User: My target is a DUF2188 family protein from a Chitinophaga species.

Target sequence: MPWYNGDYPPSYKNKPVKVRNKAVEIANALLAEGMPEGVAIATGLKRARETFSNKNANKSRKKPLSTKRSRAKSDDEDSHV

Starting minibinder: PSYRAARMRLRMMAEVVFDEPRREASSAGGIARLIVDQYWEDFERSGKYPISRREYRRILRSIIREIMA

The two are predicted to dock like this:
């Protein structure tokens, strides 16, 4: 049975809100495709946890590490031309 | 009929979630207990298969033994 308006299956009650909301979204879609309810609940939670456990995002934030405080303009400091 | 259908659904579910409880427990009984603790209420509330919590756990343990074999 699908879950709406902040509702969720009992097995999601201990999960962080972001994970739980995503899991419901996935589980509802799987139910619409005809998946058995118990399998849809379990699959939705697993997929949601994988989504939010993608913590390798440190590579996408590498830009802050390369903040170039030193100016490239100092290469020819004479700057007469 | 009802038992076999319940076992099929529980096998599909167990295969999906197996890796998580396996990290917490190494025996089929320990893994089954963790799955029961998390998912029994969902199964009970569906009302589709008239099996007891004890049978639910026993079926899961049997399935997990097959997965681990």

Model: All structures and binding outcomes here are predicted by computer rather than measured in a laboratory.

User: What happens with binder changes E20Q, Y39I and D42V?

Model: Binder Glu20 forms a salt bridge with target Arg49, Tyr39 rests against target Ser11 and Ala42, and Asp42 hydrogen-bonds to target Ser11 and touches target Ile41. The variant scores far below the starting baseline. No reliable pose emerges, but losing those polar links may contribute.

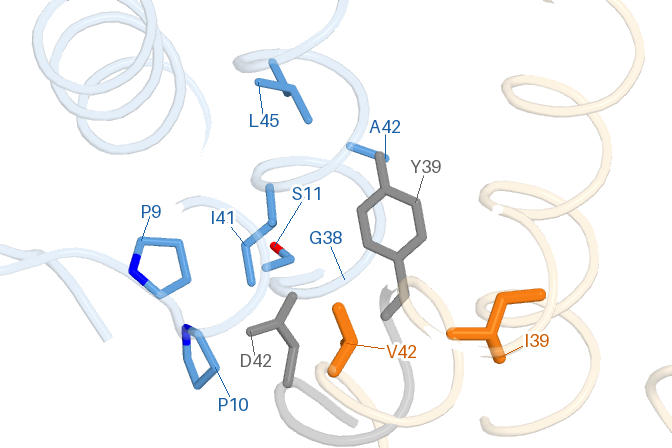
D42V and Y39I are overlaid on the earlier pose near target Ser11, Ile41 and Ala42, with old side chains gray, new ones orange and target residues blue. These views use one predicted model apiece and draw its polar contacts as dashes; the description keeps to bonds found in a majority of the models.

User: What about Y39R with R45Q?

Model: Tyr39 meets target Ser11 and Ala42, while Arg45, also on the binder's second helix, touches target Pro10. This round scores far below the baseline, with no dependable pose. A charged arginine may suit the aromatic ring's place poorly.

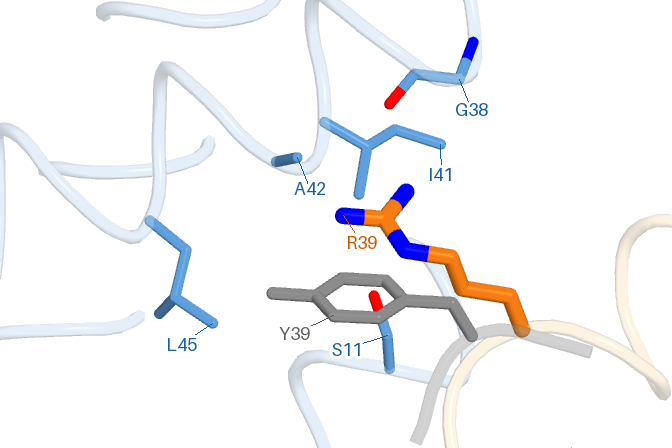
Y39R is overlaid on the earlier pose near target Ser11 and Ala42.

User: And V16A with I67L?

Model: Val16, on the binder's first helix, nestles against target Ala42, Thr43 and Lys46, its backbone hydrogen-bonding to that lysine. Binder Ile67 has no steady contact. The pair scores far below the baseline and cannot be placed confidently. Lost valine packing is the likelier cause.

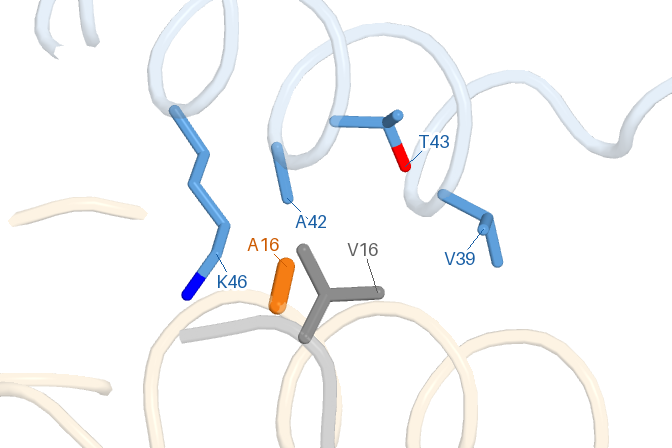
V16A is overlaid on the earlier pose near target Ala42, Thr43 and Lys46.

User: What does R9E do alone?

Model: Arg9, on the binder's first helix, leans on target Pro36. The change scores above the baseline and is kept. Glu9 retains that contact and hydrogen-bonds to target Gly38's backbone, which may explain the gain. Binder Gln38 gains a hydrogen bond to target Ser11, while binder Val16 loses its backbone bond and Val17 its contact with target Ala42.

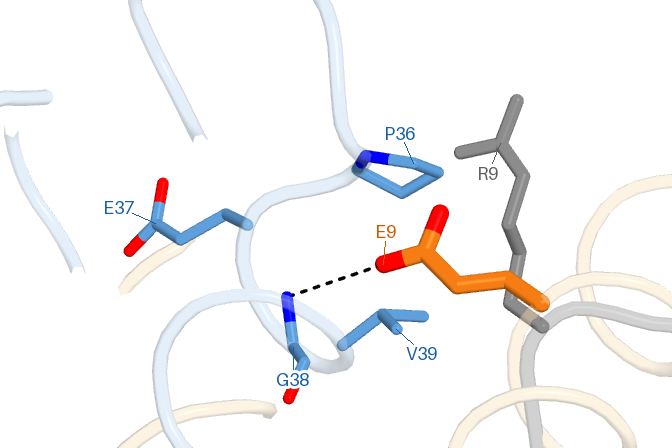
R9E is shown beside target Pro36 and Gly38.

User: How do D19E and E41R fare?

Model: Asp19 pairs with target Lys46, and Glu41 pairs with target Lys13 while touching target Pro10. The variant scores above the baseline and replaces it. Both salt bridges disappear, Arg41 still touches target Pro10, and binder Met13 loosens from target Gly38. Binder Val16 regains its backbone bond, but the contacts don't clearly explain the gain.

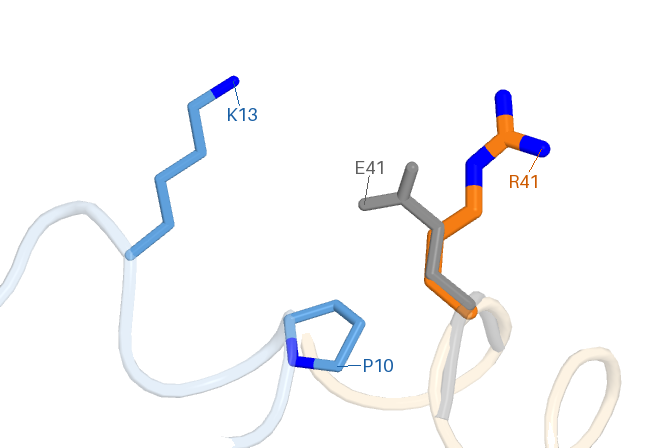
E41R is shown with target Pro10 and Lys13.

User: What about Y3W, Y39F and R41E?

Model: Tyr3 has no steady contact, Tyr39 lies against target Ser11, Ile41 and Ala42, and Arg41 touches target Pro10. Together the changes score below the baseline. Trp3 stays uninvolved, Phe39 additionally reaches target Leu45, and binder Glu41 and Glu19 pair with target Lys13 and Lys46. Losing the tyrosine hydroxyl, or binder Val16's backbone bond, might outweigh those additions.

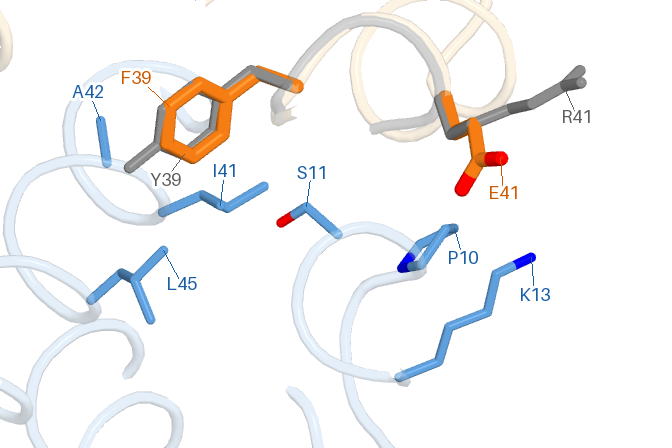
Y39F and R41E are shown near target Pro10, Lys13 and Leu45.

User: And M13I, V16P and E20D?

Model: Met13 grazes target Gly38, Val39 and Ala42, Val16 contacts target Ala42, Thr43 and Lys46, and Glu20 pairs with target Arg49. The result scores far below the baseline, without a trustworthy pose. Proline could disrupt the helix, and the shorter aspartate might not reach its partner.

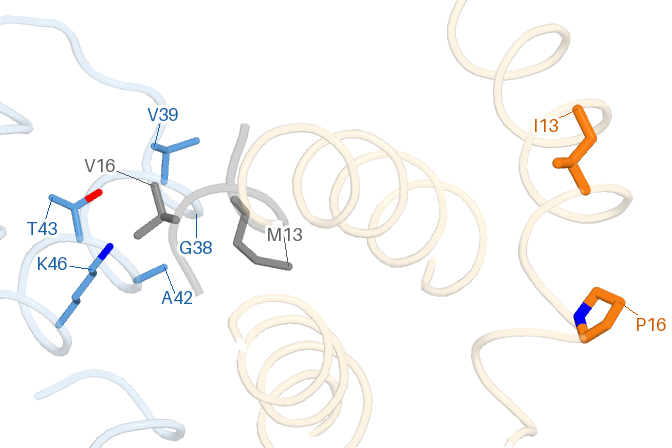
V16P and M13I are overlaid on the earlier pose near target Val39, Ala42 and Lys46.

User: What comes of E9Q, Y39H and D42L?

Model: Glu9 touches target Pro36, while Tyr39 and Asp42 both meet target Ser11 and Ile41. This combination scores far below the baseline, and its placement is uncertain. Leucine cannot reproduce aspartate's hydrogen bonds to the serine, which is one plausible cost.

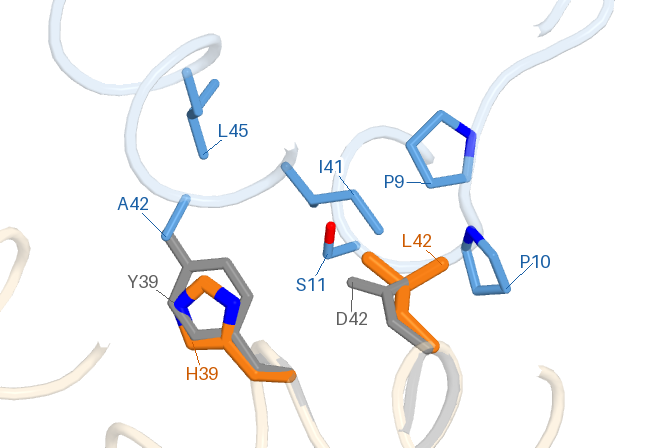
D42L and Y39H are overlaid on the earlier pose near target Ser11 and Ile41.

User: How about M13W with V17L?

Model: Met13 brushes target Gly38, Val39 and Ala42, and Val17 sits against that same alanine. These changes score far below the baseline, with no convincing pose. Both add bulk, perhaps too much for a close approach to the target helix.

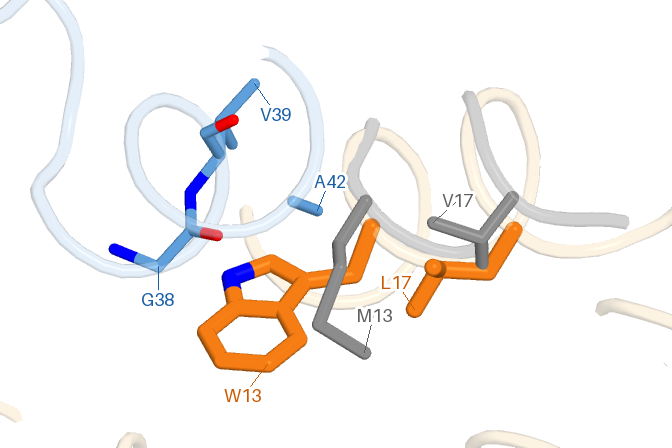
M13W and V17L are overlaid on the earlier pose near target Gly38, Val39 and Ala42.

User: And E9D, Y39F and S46Q?

Model: Glu9 contacts target Pro36, Tyr39 covers target Ser11, Ile41 and Ala42, and Ser46 skims target Glu37. The round scores far below the baseline. Phe39 adds target Leu45 and Gln46 settles against target Glu37, but Asp9 only grazes target Pro36 and Val39. Its shorter reach or the missing tyrosine hydroxyl may be responsible.

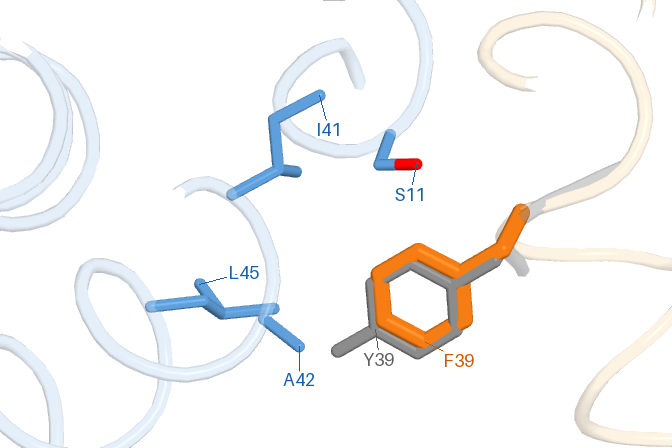
Y39F is shown with target Ser11, Ile41, Ala42 and Leu45.

User: What do E9H and M12L do?

Model: Glu9 and Met12 both touch target Pro36, and Met12 also meets target Val39. The variant scores far below the baseline. Its contacts are unclear, though histidine removes the negative charge and branched leucine may fit less readily than flexible methionine.

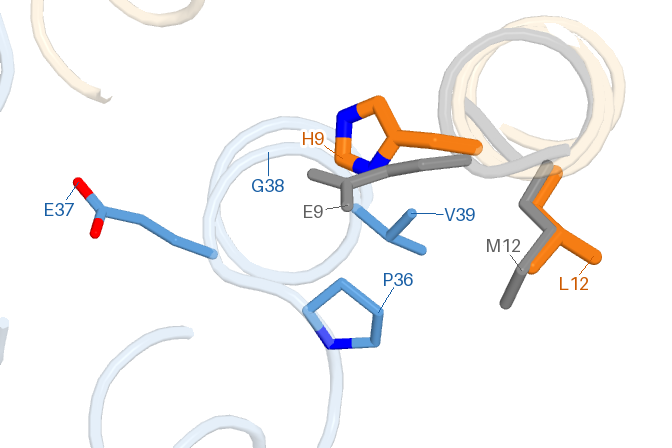
E9H and M12L are shown near target Pro36 and Val39.

User: What about R65E alone?

Model: Arg65, on the binder's third helix, has no lasting target contact. The change scores about level with the baseline and is not kept. Glu65 makes none either, suggesting that charge matters little here.

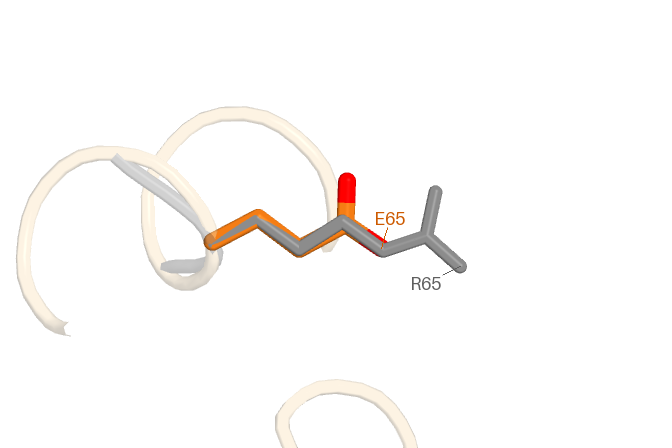
R65E is shown with no target residue close enough to draw.

User: And Y3W, A6L and R41E?

Model: Tyr3 and Ala6 lack steady target contacts, and Arg41 touches target Pro10. This set scores above the baseline and carries forward. Trp3 and Leu6 remain off the interface, while binder Glu41 and Glu19 form salt bridges with target Lys13 and Lys46. Those bridges also appear in the lower-scoring Y3W, Y39F, R41E round, so the difference points to adding Leu6, retaining Tyr39, or both.

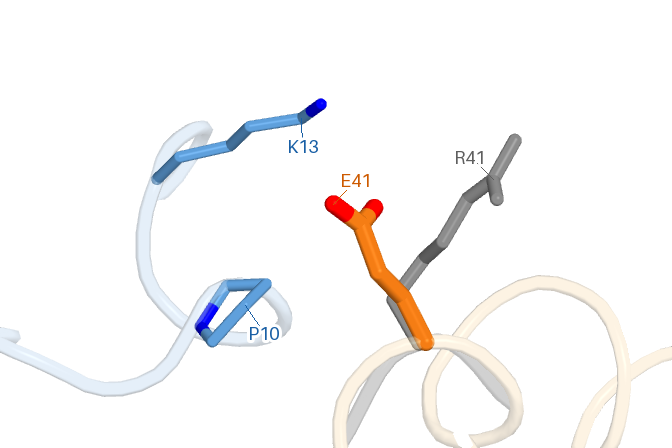
R41E is shown beside target Pro10 and Lys13.

User: How do E19M and E41M fare?

Model: These glutamates pair with target Lys46 and Lys13, and Glu41 also touches target Pro10. Replacing them scores far below the baseline. Met19 hardly reaches target Lys46, and Met41 keeps only the proline contact. Greasy side chains may be poorly suited beside these lysines.

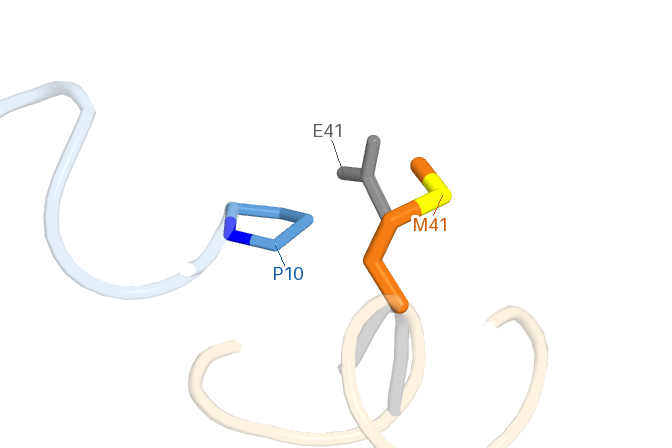
E41M is shown with target Pro10.

User: What about E19D with E24K?

Model: Glu19 pairs with target Lys46, and Glu24 has no steady partner. The variant scores above the baseline and takes its place. Neither new residue holds a target contact. Binder Val16 regains target Thr43 and its backbone bond to target Lys46, and binder Val17 meets target Ala42 again, so the benefit may be indirect.

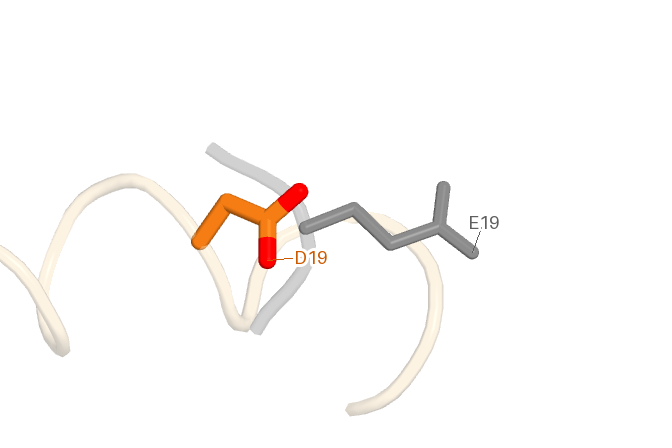
E19D is shown with no target residue near enough to draw.

User: And R23E, Y39F and R65E?

Model: Neither arginine contacts the target steadily, while Tyr39 lies on target Ser11, Ile41 and Ala42. This round scores below the baseline. Phe39 keeps those contacts and the new glutamates make none. Binder Asp19 pairs with target Lys46, but binder Val16 and Val17 lose what they just regained, which may contribute.

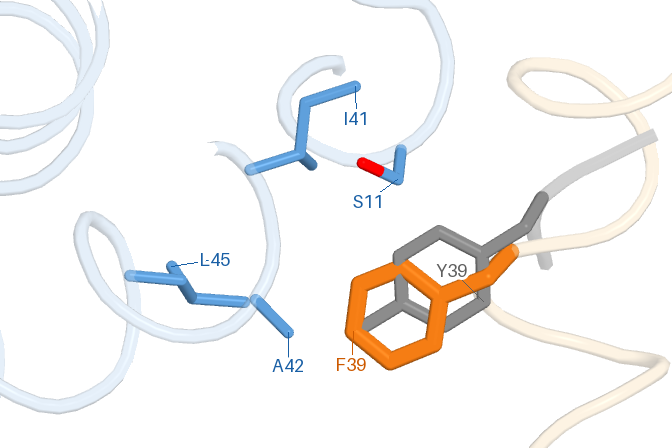
Y39F is shown near target Ser11, Ile41 and Ala42.

User: Which design comes out best, and what does this target want?

Model: The baseline from the E19D, E24K round scores far above the start, with a confidently predicted interface. Its net changes are Y3W, A6L, R9E and E24K.

Final sequence: PSWRALRMELRMMAEVVFDEPRRKASSAGGIARLIVDQYWEDFERSGKYPISRREYRRILRSIIREIMA

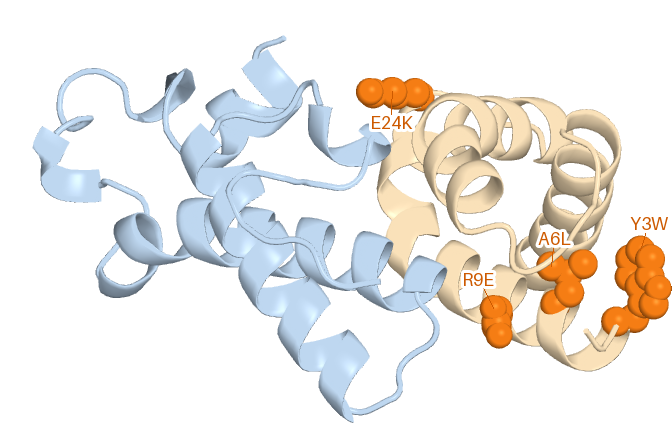
The final complex shows the target in pale blue and the binder in pale orange, with side chains that differ from the start as orange spheres.

On the binder's first helix, the predictions favor Glu9 beside target Pro36, the only gain traced to a single change. They also favor flexible Met12 against target Val39, compact Val16 and Val17 against target Ala42, and Glu20 paired with target Arg49.

On the second helix, they favor Tyr39 over target Ser11, Ile41 and Ala42, Asp42 hydrogen-bonded to target Ser11, and long charged side chains at positions 41 and 45 against target Pro10. Salt bridges to the target's lysines do not consistently track with better predicted binding.

The predictions argue against extra bulk at binder positions 13 and 17, alanine or proline at 16, hydrophobic residues at 19, 41 and 42, and replacing Tyr39, even with phenylalanine. These warnings all come from combined changes, so each individual cost remains an inference.